The target was a bacterial nucleoside 2-deoxyribosyltransferase-like protein.

Target sequence: MKAYIAIKYHINLENKELIEEISNALEVNKIKSCCIIRDKEEWGRKTFSVEELMSISFKEIEISDFIVVDLSEKGVGLGIEAGYAYAKGIPIITIAKEGKDISNTLKGISKKIYTYEESSDLVNYFKRLKETSIIHNSI

Starting minibinder sequence: SMTLIEQAYLDLMEWMFDDFKEFVENYAKRNGRDPDSVTPEEFQELFEELWSQYAGPFARMFGALYAALN

Structure prediction before any mutation:
Amino acid sequence: MKAYIAIKYHINLENKELIEEISNALEVNKIKSCCIIRDKEEWGRKTFSVEELMSISFKEIEISDFIVVDLSEKGVGLGIEAGYAYAKGIPIITIAKEGKDISNTLKGISKKIYTYEESSDLVNYFKRLKETSIIHNSI
Amino acid sequence: SMTLIEQAYLDLMEWMFDDFKEFVENYAKRNGRDPDSVTPEEFQELFEELWSQYAGPFARMFGALYAALN
């Protein structure tokens, strides 16, 4: 089982810890993950154009069983990724820190929306999610 | 439905503006400048640069949505 992680890019990598926590929460639940920031850009060690990264993202989304969108911070790149996943029939699981606004578009296209108080809550969330049929039906 | 495509467009335009504000702030910081010192000409050039990076991905995403909904 493979998940694509869609999350806002920060040039200073200020959300690296969150990305690592999401990645770990998926890994402990035996869900492989793809994250462009982590895997292709290698935390800023490799540089690509936005067009190159989005093209890679679209290919990775198409081969994923579902995508995880962290909407704690909005960003145009993750919005494009979410729209593309929906268009391709890839299930969207949206997560966000408690108190964050969830856009109407993501409410309409997500299979599940979960708000967390702490990123440590995600381990149990993905465990419960994996026990459902929602992410096992991806084509 | 065109309603979903329209809503996605509106959300993404709002997010693009927020990302652009961050792009301008980062540009100013890299040059040791206050963001408020960015000239109208620099502002236009920065916006054109950001847009040129996203135009292709926007088009691919909306094209895929249109195909899926029609």
């Amino acid at each position: 089982m493979k998940a694509y992680i869609a999350i806002k890019y920060h040039i200073n990598l200020e959300n690296k810890e969150l990305i690592e926590e999401i990645s770990n929460a998926l890994e402990v639940n035996k869900i492989k993950s793809c994250c462009i920031i982590r895997d292709k850009e290698e935390w800023g060690r490799k540089t690509f154009s936005v067009e190159e990264l989005m093209s890679i993202s679209f290919k990775e989304i198409e081969i994923s069983d579902f995508i995880v969108v962290d909407l704690s911070e909005k960003g145009v790149g993750l919005g494009i990724e979410a729209g593309y996943a929906y268009a391709k029939g890839i299930p969207i699981i949206t997560i966000a820190k408690e108190g964050k606004d969830i856009s109407n578009t993501l409410k309409g296209i997500s299979k599940k929306i979960y708000t967390y108080e702490e990123s440590s809550d995600l381990v149990n969330y993905f465990k419960r999610l994996k026990e459902t049929s929602i992410i096992h039906n991806s084509i | 439905s065109m309603t979903l495509i329209e809503q996605a467009y509106l959300d993404l335009m709002e997010w693009m503006f927020d990302d652009f504000k961050e792009f301008v702030e980062n540009y100013a910081k890299r040059n040791g400048r206050d963001p408020d010192s960015v000239t109208p000409e620099e502002f236009q050039e920065l916006f054109e640069e950001l847009w040129s990076q996203y135009a292709g991905p926007f088009a691919r995403m909306f094209g895929a949505l249109y195909a899926a909904l029609n």

Every structure and binding outcome described here was predicted by computation, not measured.

The first variant, W15E+F58D, changed an aromatic residue on each binder helix. W15 had lain against target L71, K74, G75, V76, G79 and S103, and binder F58 against target V76 and I80. The result was a probable impairment, so the starting design remained the incumbent, the best so far. The variant could not be placed reliably on the target. Putting carboxylates against a largely nonpolar surface was the likely cost, though neither mutation was isolated.

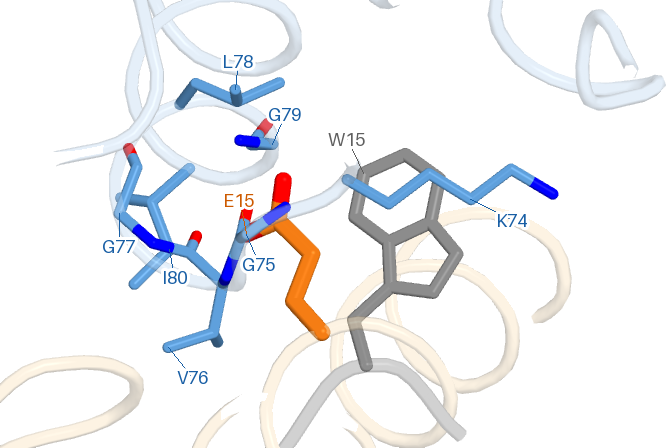
W15E laid onto the earlier design's pose near target K74 to I80, with the old side chain gray, the new one orange and target residues blue. In every panel, a dashed line is a polar contact in that particular model; only those that persist from model to model count as bonds in the text.

W15H put a smaller, more polar ring where the tryptophan had spanned target G75, V76, G79 and their neighbors. Carrying it, the binder was predicted to be impaired relative to the incumbent. No dependable binding geometry emerged. Glycines leave backbone exposed for a flat ring to cover, and histidine probably covered too little.

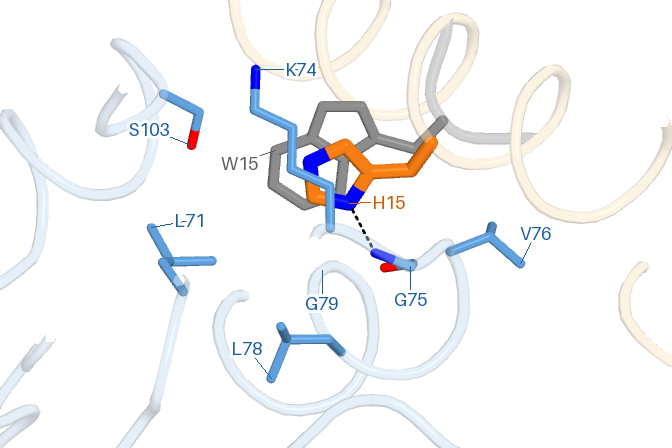
W15H beside target L71, K74, G75, V76, G79 and S103.

Q53M replaced a glutamine on the binder's second helix that rested against target V50. Versus the incumbent, it was expected to bind about equally well, and it was not kept. Methionine also touched V50, while binder W15 lost contact with target L71. The two similarly sized side chains apparently offered much the same packing.

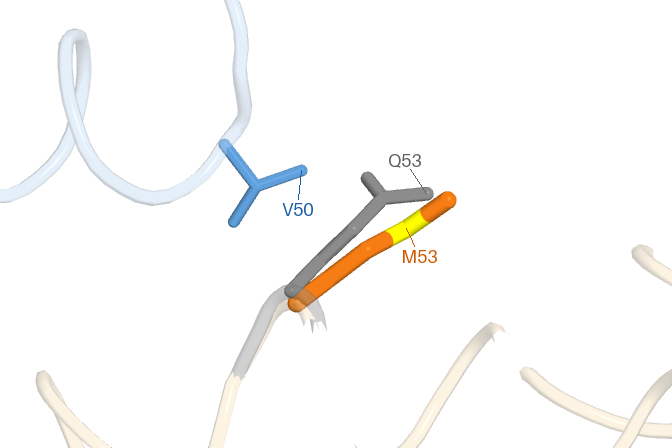
Q53M beside target V50.

M16F changed a first-helix methionine that touched target V76. It was a probable improvement, and a large one, making this variant the incumbent. Phenylalanine still met V76, binder Q53 gained a hydrogen bond to the backbone of target V50, and binder L12 lost contact with V76. A rigid ring may have seated the helices better, although these modest contact changes did not fully explain the size of the gain.

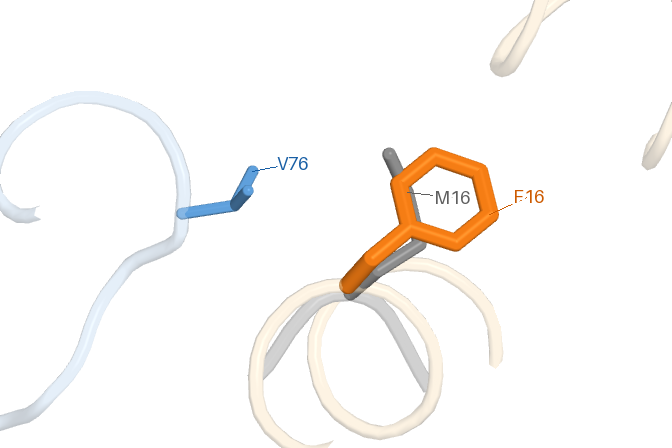
M16F beside target V76.

R60E reversed the charge of a binder arginine lying against target F58. With this mutation, predicted binding was weaker than that of the M16F incumbent. Glutamate still touched the ring, so the contacts gave no clear explanation. Arginine's longer, positive side chain may suit an aromatic neighbor better than a carboxylate does.

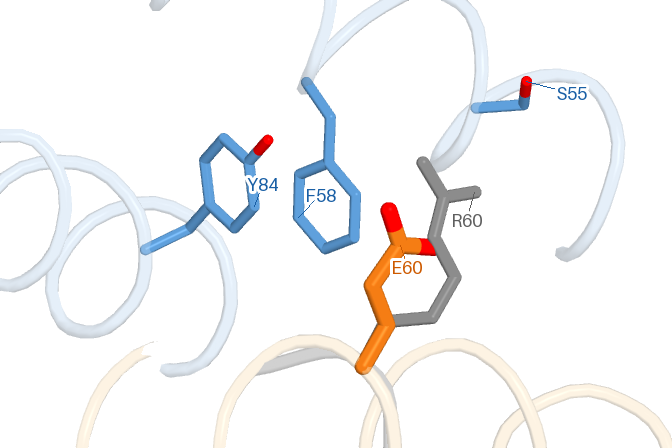
R60E near target S55, F58 and Y84.

W15R exchanged the indole covering the target patch around G75, V76 and G79 for a flexible, charged chain. Versus the incumbent, it bound far worse in the prediction. Its position on the target was uncertain. Arginine is large, but it presumably could not reproduce the broad nonpolar face of tryptophan.

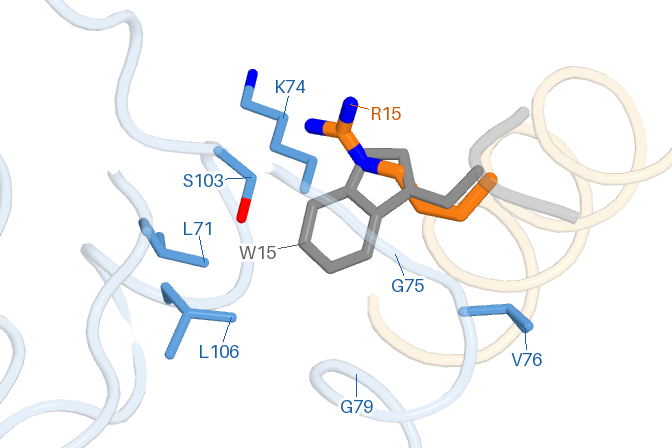
W15R near target L71, K74, G75, V76, G79, S103 and L106.

D11Y+A64S altered a binder aspartate that hydrogen-bonded to both the backbone and side chain of target T105, and an alanine that touched target Y84. The pair was a probable impairment of large size. Tyrosine contacted target G79, T105 and L106 and bonded to the G79 backbone, while serine stayed against Y84. Binder L12 gained target I80, but binder Q7 lost its hold on T105 and W15 lost target G75. The new packing probably did not repay the lost bonds to T105, though serine may also have contributed.

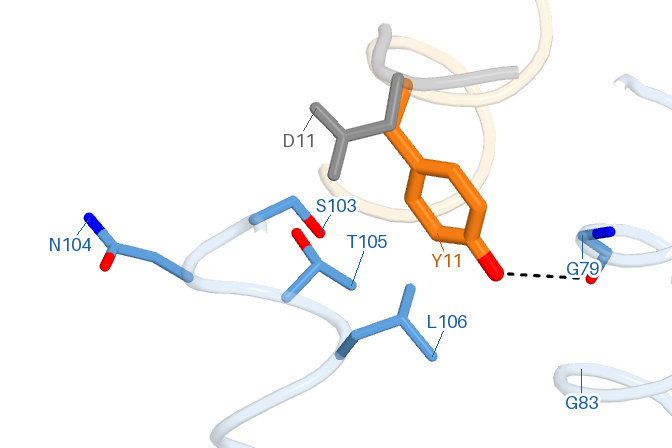
D11Y near target G79, S103, T105 and L106.

D11H+A68L replaced the same T105-bonded aspartate and enlarged an alanine near the binder's C-terminus that touched target A87. Carrying both, the binder was computed to be severely impaired. No trustworthy arrangement of the complex was found. Histidine may have fitted the hydrogen-bonding site poorly, or leucine may have crowded A87; the effects could not be separated.

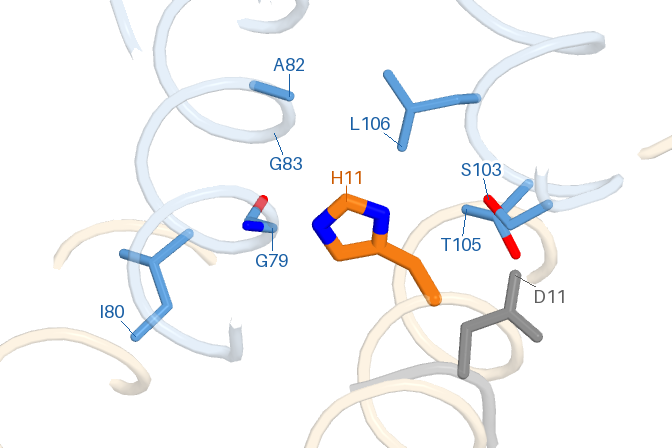
D11H near target G79, S103, T105 and L106.

Q7K+R60Q changed binder Q7, which contacted target N104 and T105 and made a backbone hydrogen bond with the latter, and R60, which leaned on target F58. Versus the incumbent, the variant was expected to bind far worse. Lysine only grazed T105, glutamine kept the F58 contact, and binder Q53 lost its bond to target V50. A looser grip on T105 and the loss of a cation beside the aromatic ring were both plausible causes.

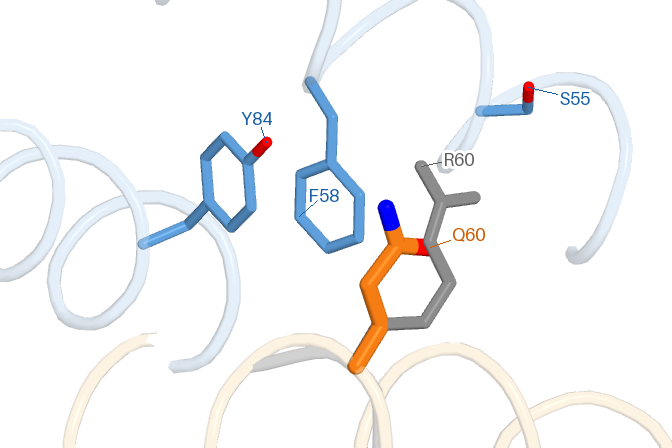
R60Q near target S55, F58 and Y84.

D11N turned the carboxylate bonded to target T105 into an amide of nearly the same shape. The prediction was a large impairment, and the binder could not be positioned with confidence. Because size hardly changed, the site probably depended on aspartate's charge or on its two hydrogen-bond-accepting oxygens.

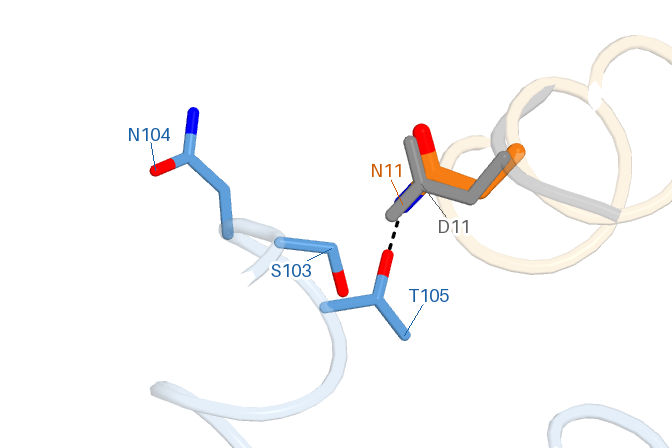
D11N beside target S103, N104 and T105.

Q53H replaced the glutamine that, in this incumbent, both touched target V50 and bonded to its backbone. Carrying histidine, the binder was impaired in modelled binding. The V50 contact survived without the hydrogen bond, and binder F16 came away from target V76. The less flexible ring may have been unable to reach the backbone at a suitable angle.

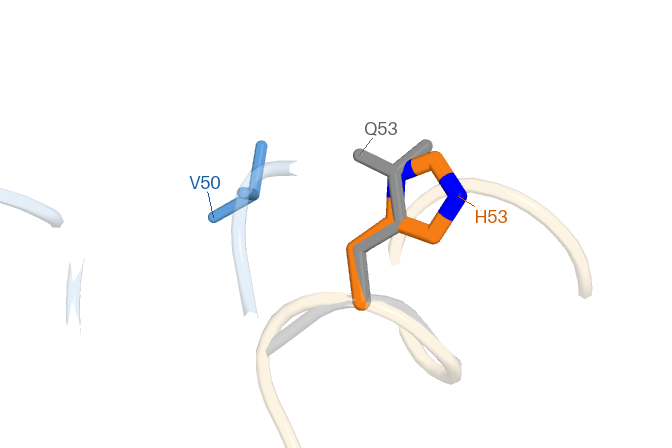
Q53H beside target V50.

D19Q removed a first-helix carboxylate that formed a salt bridge with target K8, touched target V76 and bonded to its backbone. Versus the incumbent, it was predicted to bind far worse. No reliable placement was obtained. Being neutral and longer, glutamine likely gave up the charge pairing and fitted the backbone site poorly.

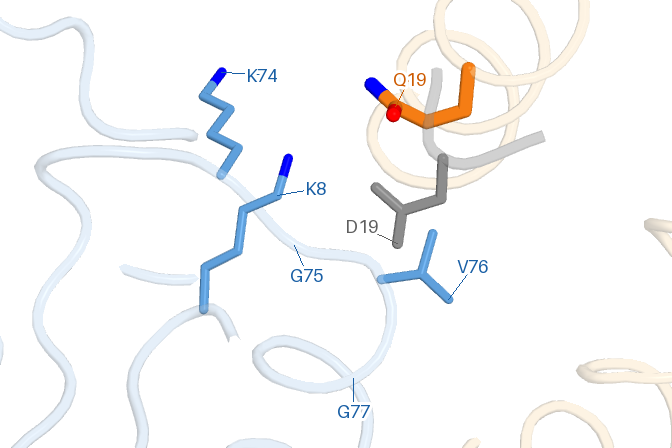
D19Q near target K8, G75, V76 and G77.

W15T put a short, branched residue in place of the ring that reached from target L71 across to S103. It was a probable impairment, by a wide margin. Threonine retained target K74, G75 and V76 but lost L71, G79 and S103. Binder D11 gained packing against target T105, while binder Q53 lost its bond to target V50 and binder Y54 lost target I80. An underfilled patch seemed to disturb the second helix too.

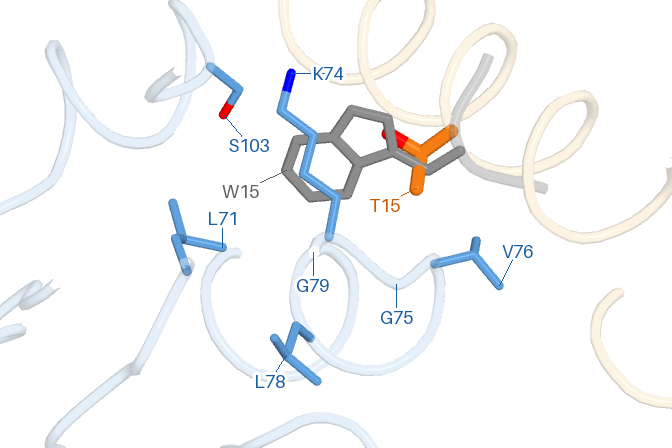
W15T near target L71, K74, G75, V76, G79 and S103.

D11Y+Q53M changed the binder residues hydrogen-bonded to target T105 and V50, respectively. With this pair, the binder was expected to be weaker than the incumbent. Tyrosine again bonded to the target G79 backbone and met G79, T105 and L106, while methionine touched V50 without a bond. Binder L12 gained target I80, but L4 lost target I109 and Q7 lost T105. The recurring disruption at T105 suggested a cost from tyrosine. Q53M could not be cleared, since its neutral result came before Q53 had a hydrogen bond to lose.

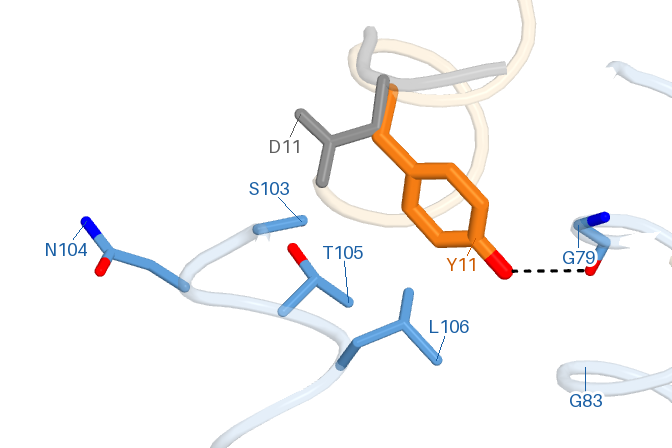
D11Y beside target G79, G83, T105 and L106.

F16L swapped the binder ring resting on target V76 for a smaller aliphatic group. Versus the incumbent, its computed binding was worse. Leucine still touched V76, but the bond from binder Q53 to target V50 disappeared. That bond had also been absent with methionine at 16, suggesting that phenylalanine's bulk or shape helped position the other helix.

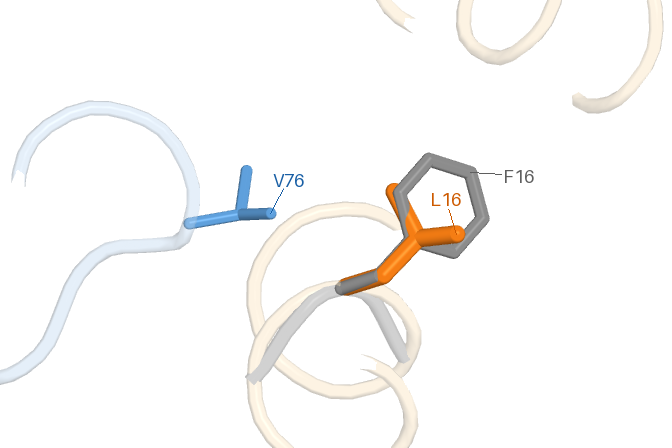
F16L beside target V76.

M61Q altered a second-helix methionine nestled against target I80, G83 and Y84. The likely effect on binding was a severe impairment. The modelled complex was too uncertain for contacts to be read. Glutamine has a similar length, so the penalty probably came from placing a polar amide in a hydrophobic hollow.

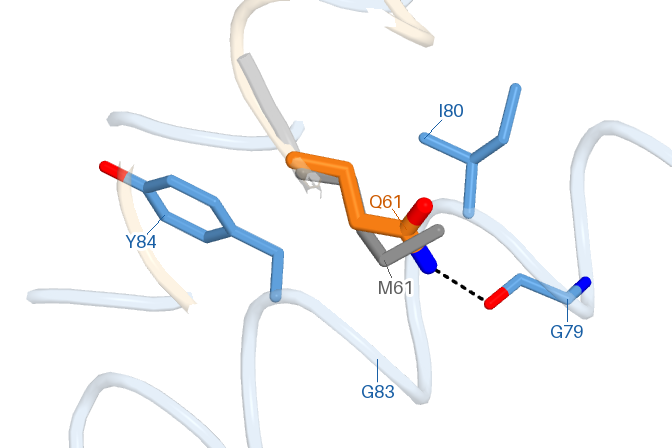
M61Q near target G79, I80, G83 and Y84.

W15Q introduced an amide where tryptophan covered target L71, K74, G75, V76, G79 and S103. Carrying it, the binder was predicted to be greatly impaired. Glutamine reached only G75 and V76, although binder D11 and L12 gained packing against target T105 and V76, respectively. As with the other replacements at 15, loss of the wide aromatic surface was the likely reason.

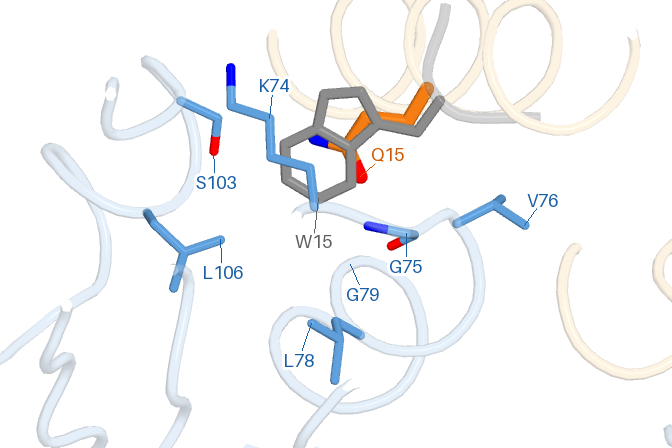
W15Q near target K74, G75, V76, G79 and S103.

A8M+A64E lengthened two binder alanines: A8, which only brushed target T105, and A64, which touched target Y84. Versus the incumbent, the variant was predicted to bind better, and both mutations were carried forward with M16F. Methionine settled against T105, and glutamate kept Y84 while forming a salt bridge with target K88. Binder R60 gained a hydrogen bond to Y84, and binder L12 and P57 picked up target I80 and F58. In exchange, binder Q7 lost its packing on T105, D11 its bond to the T105 backbone, and D19 its packing on target V76. Added nonpolar contact and charge pairing probably outweighed these losses, but neither mutation could be credited alone.

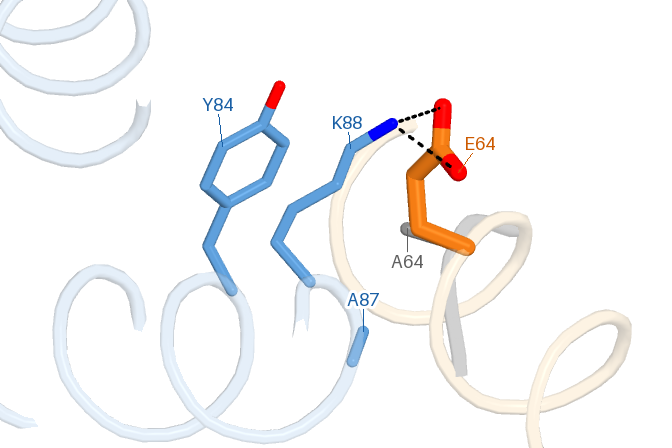
A64E beside target Y84, A87 and K88.

F58M replaced the binder phenylalanine that by then touched only target I80. It was a probable improvement and became the incumbent. Methionine kept the I80 contact, while binder L12 lost its own. The contacts did not explain the gain, though a flexible nonpolar chain may have fitted the space more easily than a ring.

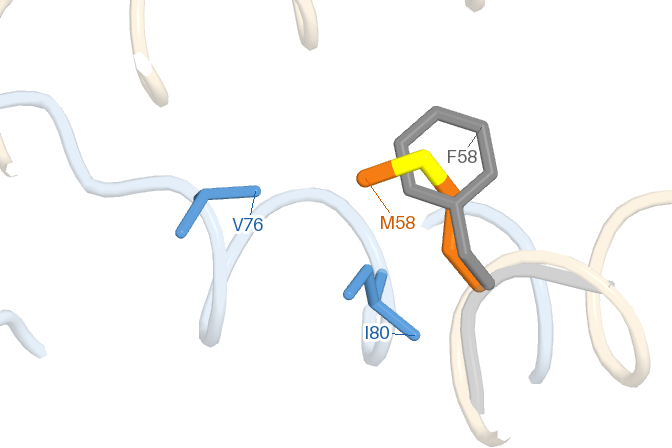
Binder F58M beside target V76 and I80.

The best design overall carried A8M+M16F+F58M+A64E. It was predicted to bind far better than the start, with a confidently modelled interface.

Final sequence: SMTLIEQMYLDLMEWFFDDFKEFVENYAKRNGRDPDSVTPEEFQELFEELWSQYAGPMARMFGELYAALN

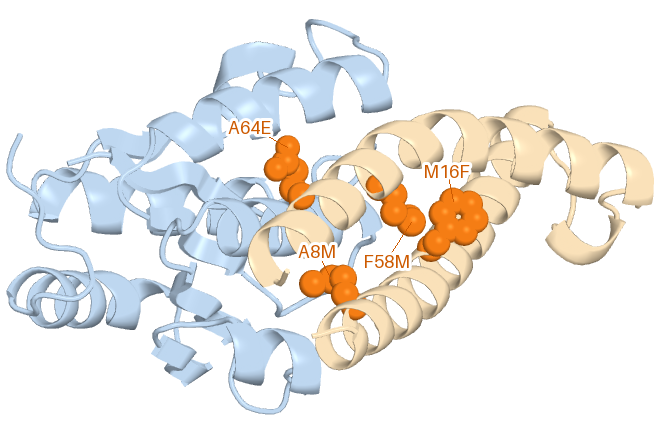
The final complex, with the target pale blue, the binder pale orange and side chains that differ from the start as orange spheres.

Taken together, the predictions favored a nonpolar binder face along target V76 to A87, flanked by acidic anchors. On the binder's first helix, they favored tryptophan at 15 over target G75 and G79, and phenylalanine at 16, ahead of methionine or leucine, against target V76. Aspartate was preferred at 11, where it finally bonded to target S103 and T105, and at 19, where it engaged target K8 and the V76 backbone.

On the second helix, they favored methionine at 58 against target I80 and at 61 against target I80, G83 and Y84. Glutamine at 53 suited the backbone of target V50, and arginine at 60 suited target F58. Methionine at binder position 8, on target T105, and glutamate at 64, paired with target K88, were supported only as a pair.

The predictions argued against smaller or charged replacements at 15, polar side chains in the nonpolar center, histidine at 53 and an acid at 60. They also argued against neutralizing either aspartate anchor, where even the conservative-looking D11N and D19Q brought large losses in expected binding.